# Tuning a nanobody against a halobacterial heavy-metal-associated domain

The target is a heavy-metal-associated domain-containing protein from Halobacteria.

Target sequence: MERQTITVEDMNCTGCEQTVTKALTNIEGVRRADADHETDEVEVVVSDDTDEETLATAIYDAGFDLPA

Starting nanobody, numbered sequentially along the chain: QVQLVESGGGSVQAGGSLRLSCAASGQTSSIYWVGWFRQAPGKEREGVAALSWRYRITYYADSVKGRFTVSLDNAKNTVYLQMNSLKPEDTALYYCAAKRSSSLNVSSPEKYDYWGQGTQVTVSA

Structure prediction before any mutation:
């Protein structure tokens, strides 16, 4: 299990935090997700067999962006 | 084949800053992650920081979070480690490494396929 930090653009409220957190924790390999709209950061605790594409896809599908 | 060349190591007093560079060449399109590792005498090599090439997702060891920043200059295929507020316990040989897998286990040295030769960082009290 590793802790990763993801910058998620356009989170602007606690409702956005809940949406991102729910999208990420629905992933089988994600144990925890903690979003903070004031810093634009999400910390996740993920399993070894999760990959970055899975995280990115969940964030895009929830309606948010990652930095270019 | 990927070659990695570190630079920027040196000696500084505690509280100082250094910026390490890791220039990548060769088949850089195969890189998913670049990680920074360090090894002090008598200790095992440990993961310090890592950065996803495509999504810029980051990892930091707890001992360096808030003090170190990893970044990428995509035009130069170069990853940087900005080290601020340096402490004597940061003294180590620092390596960059490249990982050809997209998996999120980025702190484990055995998951990395290519390694630089290392650059020494020494922090005096």
């Amino acid at each position: 299990m590793e802790r990763q930090t993801i910058t998620v653009e356009d989170m602007n409220c606690t409702g956005c935090e809940q949406t991102v957190t729910k999208a990420l924790t629905n992933i089988e390999g994600v144990r925890r997700a903690d979003a903070d709209h004031e810093t634009d950061e999400v910390e996740v605790v993920v399993s070894d067999d999760t990959d970055e594409e899975t995280l990115a896809t969940a964030i895009y599908d929830a309606g948010f962006d990652l930095p270019a | 084949q990927v070659q990695l060349v570190e630079s920027g190591g040196g000696s500084v007093q505690a509280g100082g800053s250094l910026r390490l560079s890791c220039a990548a060449s060769g088949q850089t399109s195969s890189i998913y992650w670049v990680g920074w590792f360090r090894q002090a005498p008598g200790k095992e090599r440990e993961g310090v920081a890592a950065l996803s090439w495509r999504y810029r997702i980051t990892y930091y060891a707890d001992s360096v979070k808030g003090r170190f920043t990893v970044s990428l200059d995509n035009a130069k295929n170069t990853v940087y480690l900005q080290m601020n507020s340096l402490k004597p316990e940061d003294t180590a040989l620092y390596y960059c490494a490249a990982k050809r897998s997209s998996s999120l286990n980025v702190s484990s040295p055995e998951k990395y396929d290519y390694w630089g030769q290392g650059t020494q960082v020494t922090v005096s009290a």

Every structure and effect described here is computed rather than measured.

## 1. Ser52Asn and Ser107Gly

Together, Ser52Asn and Ser107Gly sharply compromise predicted affinity. In the template, the best design so far, CDR2 Ser52 hydrogen-bonds to the target's Glu52, and CDR3 Ser107 to the target's Glu2. Asparagine is bulkier and glycine has no hydroxyl, so either could upset a bond, but the variant has no reliable pose to check.

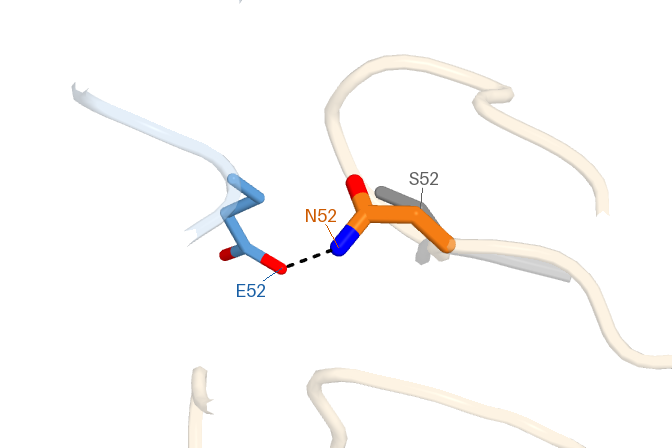
Ser52Asn beside target Glu52, with the old side chain gray, the new one orange and target residues blue. Here and below, any dashes link polar atoms that lie close in one sampled model; the text follows the consensus of the predictions, so the two can differ.

## 2. Trp33Pro and Ser103Gly

Relative to the template, Trp33Pro with Ser103Gly is expected to bind far worse. CDR1 Trp33 only grazes the target's Gln4 and Glu52, and CDR3 Ser103 its loop around Thr50. The variant cannot be placed confidently. Since proline restricts a backbone and glycine loosens it, altered binder loop shape may be responsible.

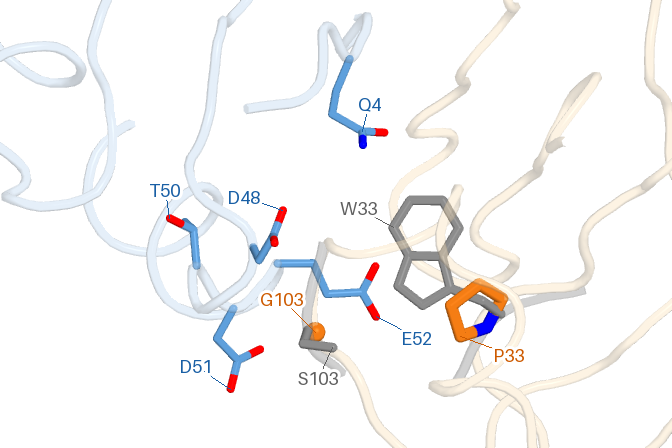
Ser103Gly and Trp33Pro with target Gln4, Asp48, Thr50, Asp51 and Glu52.

## 3. Tyr55Thr and Leu104Pro

Modelled with the target, the Tyr55Thr and Leu104Pro variant is seemingly a weaker binder. CDR2 Tyr55 lies against the target's helix and hydrogen-bonds to Glu53. The shorter threonine bonds to target Glu52 instead, giving up Glu53 and Ala56. In CDR3, Pro104 loses leucine's backbone bond with target Thr50, plausibly because proline has no amide hydrogen.

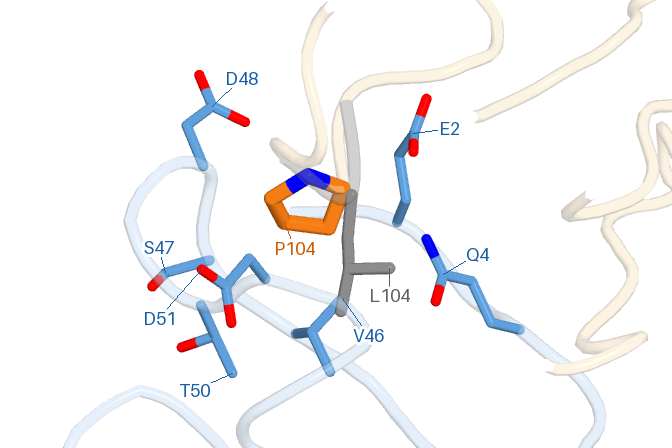
Leu104Pro with target Gln4, Val46, Asp48 and Thr50.

## 4. Leu104Ser and Asn105Asp

Leu104Ser with Asn105Asp is predicted to make a much tighter binder. Ser104 gives up leucine's packing on target Asp51, Glu52 and Leu55, but adds hydrogen bonds to the target's backbone at Asp48 and Thr50. Asp105 also pairs backbones with Asp48. A smaller residue at 104 may let CDR3 settle closer, though the two changes share the credit. This variant becomes the template.

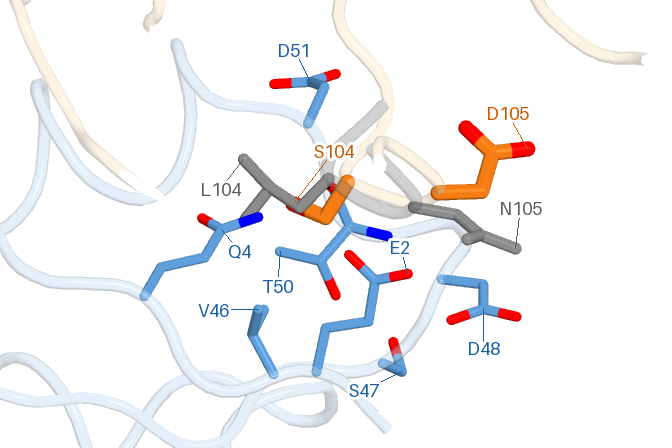
Leu104Ser and Asn105Asp with target Gln4, Val46, Asp48 and Thr50.

## 5. Ser52Leu, Tyr55His and Ser107Asn

The combination of Ser52Leu, Tyr55His and Ser107Asn is predicted to weaken binding greatly. All three replace hydroxyl-bearing residues that bond to target glutamates: Glu52, Glu53 and Glu2, respectively. Leucine's side chain cannot hydrogen-bond at all, but without a dependable pose the blame cannot be assigned.

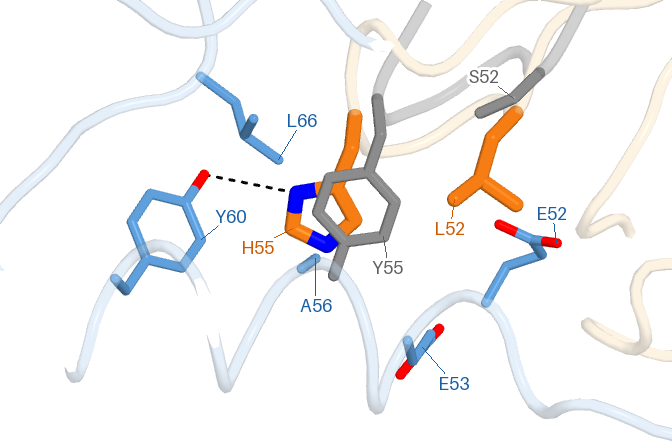
Tyr55His and Ser52Leu with target Glu52, Glu53, Ala56 and Leu66.

## 6. Thr58Arg and Ser103Thr

With the template as the baseline, Thr58Arg plus Ser103Thr raises predicted affinity. CDR2 position 58 keeps its backbone pairing with Thr5 on a target strand, while the long, positive arginine adds a hydrogen bond to target Thr7 and a salt bridge to Glu41. Thr103 rests on target Asp49 as serine did, so arginine seems the likelier contributor. Both changes carry forward.

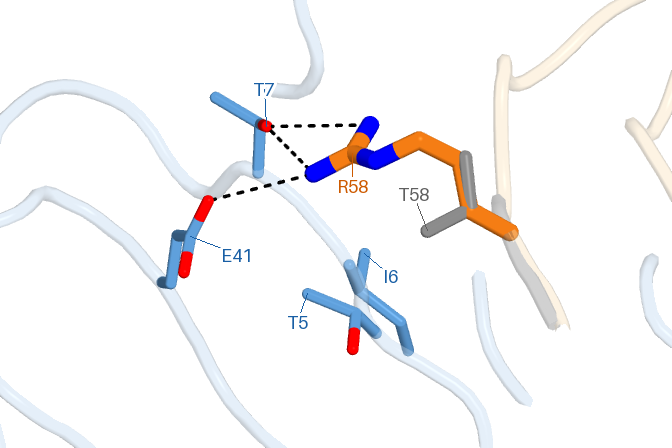
Thr58Arg with target Thr5, Ile6, Thr7 and Glu41.

## 7. Tyr59Gln, Ser104Arg and Ser107Tyr

Tyr59Gln, Ser104Arg and Ser107Tyr severely compromise predicted affinity, leaving no trustworthy pose. CDR2 Tyr59 has only marginal contact with target Glu2 and Arg3. The other changes put large side chains where serines bond to the target's Thr50 and Glu2, so crowding is plausible.

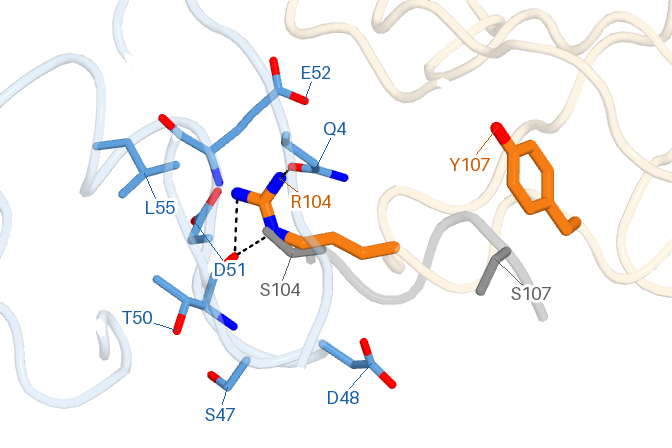
Ser104Arg and Ser107Tyr with target Gln4, Asp48, Thr50 and Glu52.

## 8. Ser52His, Tyr59Asn and Ser104Leu

The variant with Ser52His, Tyr59Asn and Ser104Leu is expected to bind far worse, and its placement is uncertain. Restoring leucine removes the hydroxyl that bonds to target Thr50. Yet the starting design accommodates Leu104, so the bulky histidine facing target Glu52, or the loss of the binder's Tyr59 ring, may also matter.

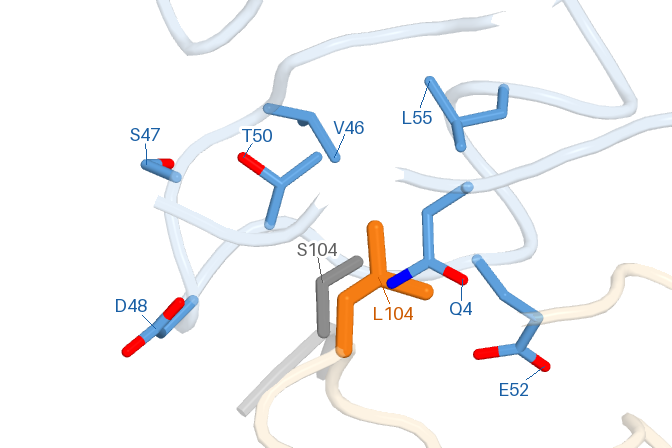
Ser104Leu with target Gln4, Val46, Asp48, Thr50 and Leu55.

## 9. Arg54Phe, Arg58Tyr and Ser104Thr

In the modelled complex, the Arg54Phe, Arg58Tyr and Ser104Thr variant appears much weaker. Neutral rings replace two CDR2 arginines: Phe54 loses the salt bridge to target Glu53, and Tyr58 reduces the one with Glu41 to a hydrogen bond. Thr104 drops the backbone pairing with target Asp48, and binder Tyr55 loses its bond to Glu53. Shedding positive charge probably suits this acidic surface poorly.

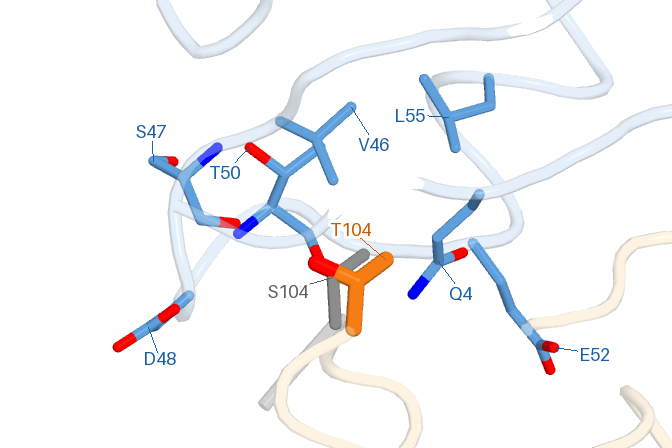
Ser104Thr with target Gln4, Val46, Ser47, Asp48 and Thr50.

## 10. Ser102Asn and Ser104Ala

Ser102Asn with Ser104Ala is predicted to make the binder neither tighter nor looser, and the template stands. In CDR3, Asn102 trades serine's hydrogen bond to target Asp51 for one to Glu53. Ala104 lacks a hydroxyl but keeps the backbone bonds to target Gln4, Asp48 and Thr50, suggesting that small size matters most there.

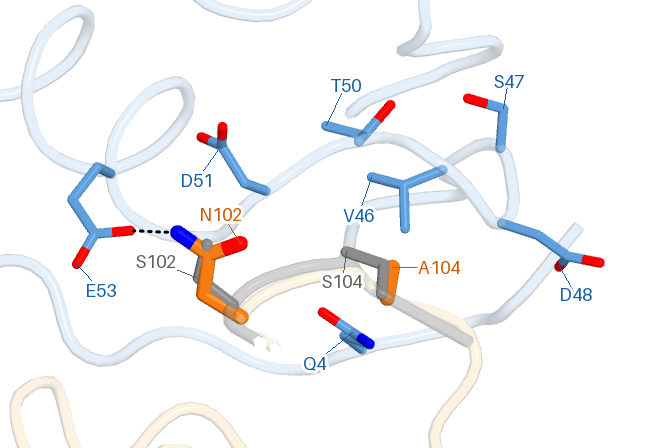
Ser104Ala and Ser102Asn with target Gln4, Asp48, Thr50, Asp51 and Glu53.

## 11. Ser104His and Ser107Ile

Ser104His and Ser107Ile are predicted to weaken binding substantially. His104 touches more of the target's loop, but Ile107 merely rests against target Glu2, losing both the side-chain and backbone bonds of serine. Binder Val106 lets go of Glu2 too, and Trp33 loses its packing. Extra contact apparently cannot replace these interactions.

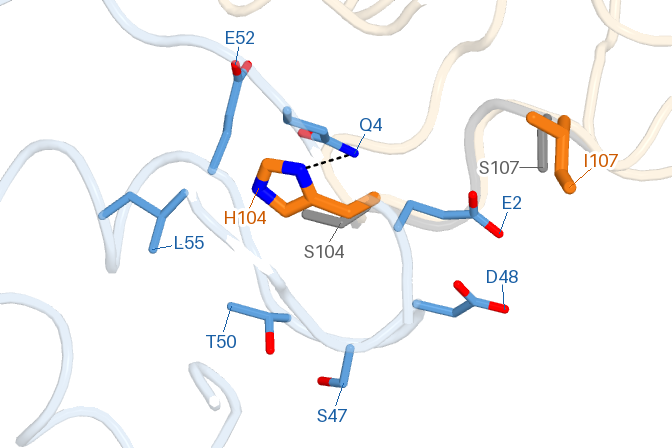
Ser104His and Ser107Ile with target Glu2, Gln4, Asp48, Thr50 and Glu52.

## 12. Thr103Ser and Ser104Arg

Against the template, Thr103Ser with Ser104Arg steeply lowers predicted affinity, and no convincing pose emerges. Ser103 sits comfortably on target Asp49 in an earlier template, so suspicion falls on arginine. Its charge complements the target's acidic loop, but it is probably too large for the space beside Thr50.

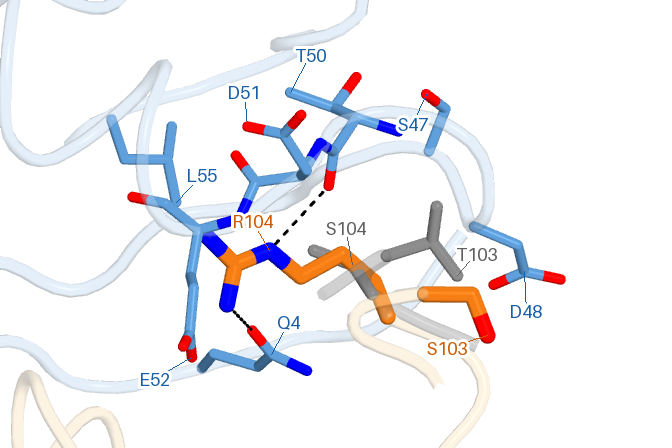
Ser104Arg and Thr103Ser with target Gln4, Asp48, Thr50 and Asp51.

## 13. Ile57Val and Thr103Val

Ile57Val and Thr103Val heavily compromise predicted affinity. CDR2 Val57 still contacts target Gln4 and Ile6, and Val103 still meets Asp49, so their own contacts do not explain the drop. Binder Ser104, however, loses its backbone bonds to target Gln4 and Asp48, hinting that these modest changes shift CDR3.

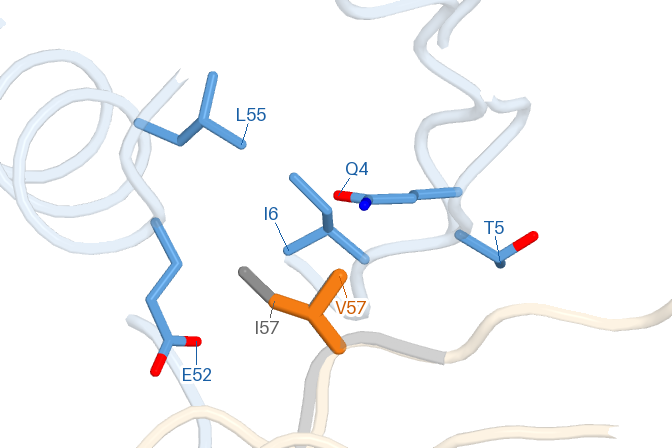
Ile57Val with target Gln4, Thr5, Ile6, Glu52 and Leu55.

## 14. Tyr32His, Val106Thr and Ser107Arg

Relative to the template, Tyr32His with Val106Thr and Ser107Arg is predicted to bind better. In CDR1, His32 turns a glancing contact into a hydrogen bond with target Glu52. Thr106 adds a side-chain bond to target Glu2, while Arg107 forms a salt bridge with Glu2 and bonds to the backbone of Met1. These gains seem to outweigh the loss of binder Arg54's salt bridge to Glu53. All three changes enter the template.

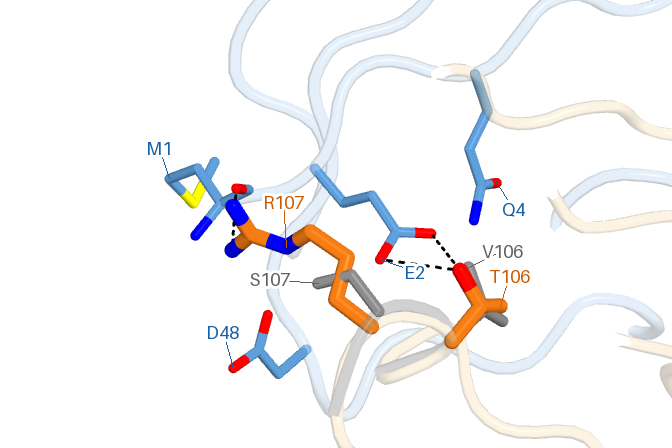
Ser107Arg and Val106Thr with target Met1, Glu2, Gln4 and Asp48.

## 15. Arg58Asp, Ser102Leu and Asp105Ser

The Arg58Asp, Ser102Leu and Asp105Ser variant is computed to be a far weaker binder, with no credible modelled pose. Asp58 would put negative charge near target Glu41, and Leu102 cannot reproduce serine's bond to target Asp51. Ser105 could in principle keep the backbone pairing with target Asp48, making it the least obvious suspect.

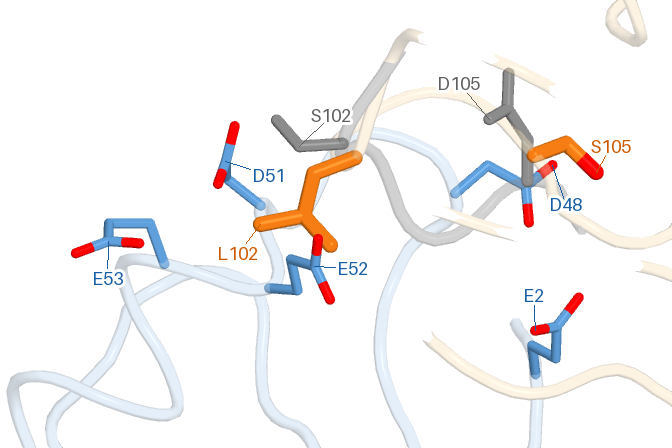
Ser102Leu and Asp105Ser, laid onto the template's pose, with target Asp48, Asp51 and Glu52.

## 16. Tyr59Trp, Ser102Asn and Arg107His

Tyr59Trp, Ser102Asn and Arg107His are expected to leave binding about as tight as before, so the template is retained. Trp59 lies against target Glu2 as tyrosine does, and Asn102 again swaps a bond to target Asp51 for one to Glu53. His107 gives up the salt bridge and the Met1 bond but still hydrogen-bonds to Glu2, which may suffice.

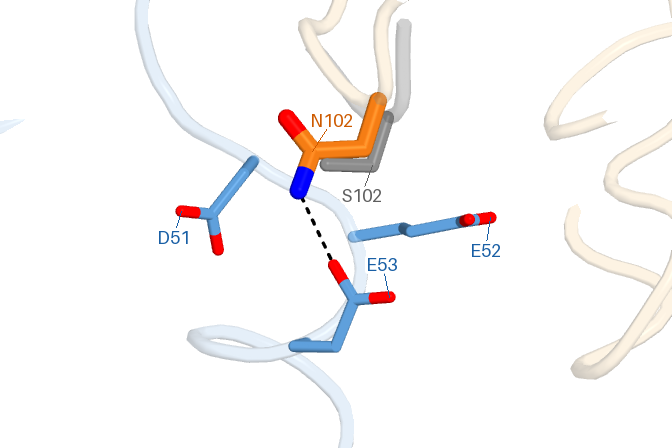
Ser102Asn with target Asp51, Glu52 and Glu53.

## 17. Arg56Gly, Ile57Leu and Thr106Ile

Arg56Gly, Ile57Leu and Thr106Ile are predicted to weaken binding markedly. CDR2 Gly56 loses an already faint contact, Leu57 shifts from target Gln4 toward Glu52 and Leu55, and nonpolar Ile106 forfeits threonine's bonds to Glu2. Binder Tyr55 and Arg58 also lose their bond to Glu53 and salt bridge to Glu41, respectively, so the disruption seems to spread.

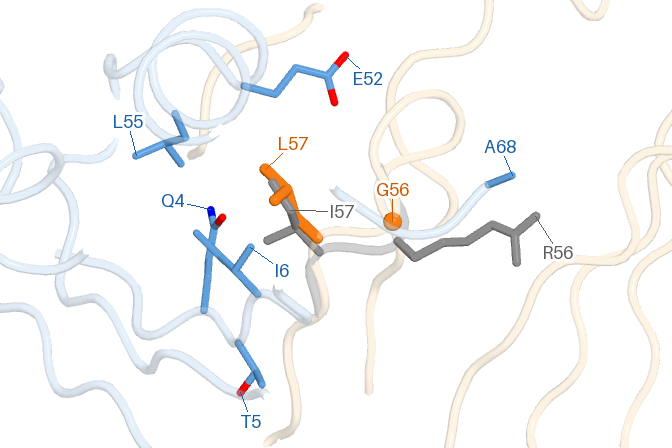
Ile57Leu and Arg56Gly with target Gln4, Ile6, Glu52, Leu55 and Ala68.

## The resulting design

Variant 14 is the best overall, with a confidently modelled interface and much stronger predicted binding than the start. It carries Tyr32His, Thr58Arg, Ser103Thr, Leu104Ser, Asn105Asp, Val106Thr and Ser107Arg.

Final sequence: QVQLVESGGGSVQAGGSLRLSCAASGQTSSIHWVGWFRQAPGKEREGVAALSWRYRIRYYADSVKGRFTVSLDNAKNTVYLQMNSLKPEDTALYYCAAKRSSTSDTRSPEKYDYWGQGTQVTVSA

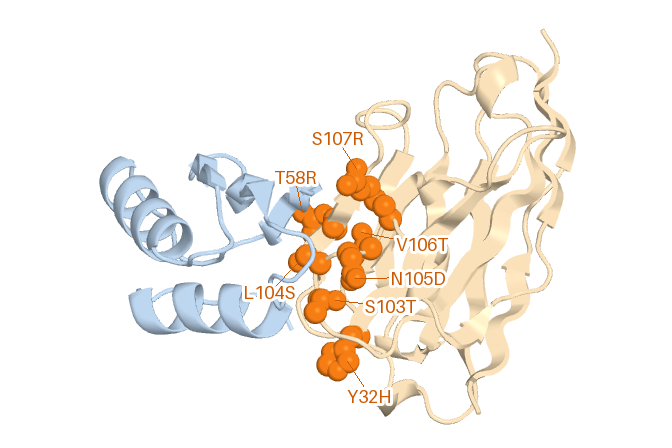
The final complex, with the target pale blue, the binder pale orange and side chains that differ from the start as orange spheres.

## What this target wants

The predictions favor polar side chains facing the target's acids, supported by backbone pairing. In CDR3, that means serine or asparagine at 102, threonine or serine at 103, and small serine or alanine at 104, with 104 and Asp105 pairing with the target's Asp48–Thr50 loop. Thr106 and arginine or histidine at 107 engage target Glu2.

On the target's helix, the favored designs use His32, Ser52 and Tyr55 to bond with Glu52 and Glu53, with Trp33 packed alongside. Along its strands, they keep Ile57 against Ile6, Arg58 reaching Glu41, an aromatic residue at 59, and framework Lys65 paired with Glu43.

The predictions disfavor enlarging Ser52, bulk or proline at 104, loss of positive charge at 58, and bulky nonpolar residues at 102, 106 or 107. Because every variant combines changes, each single-position preference remains an inference.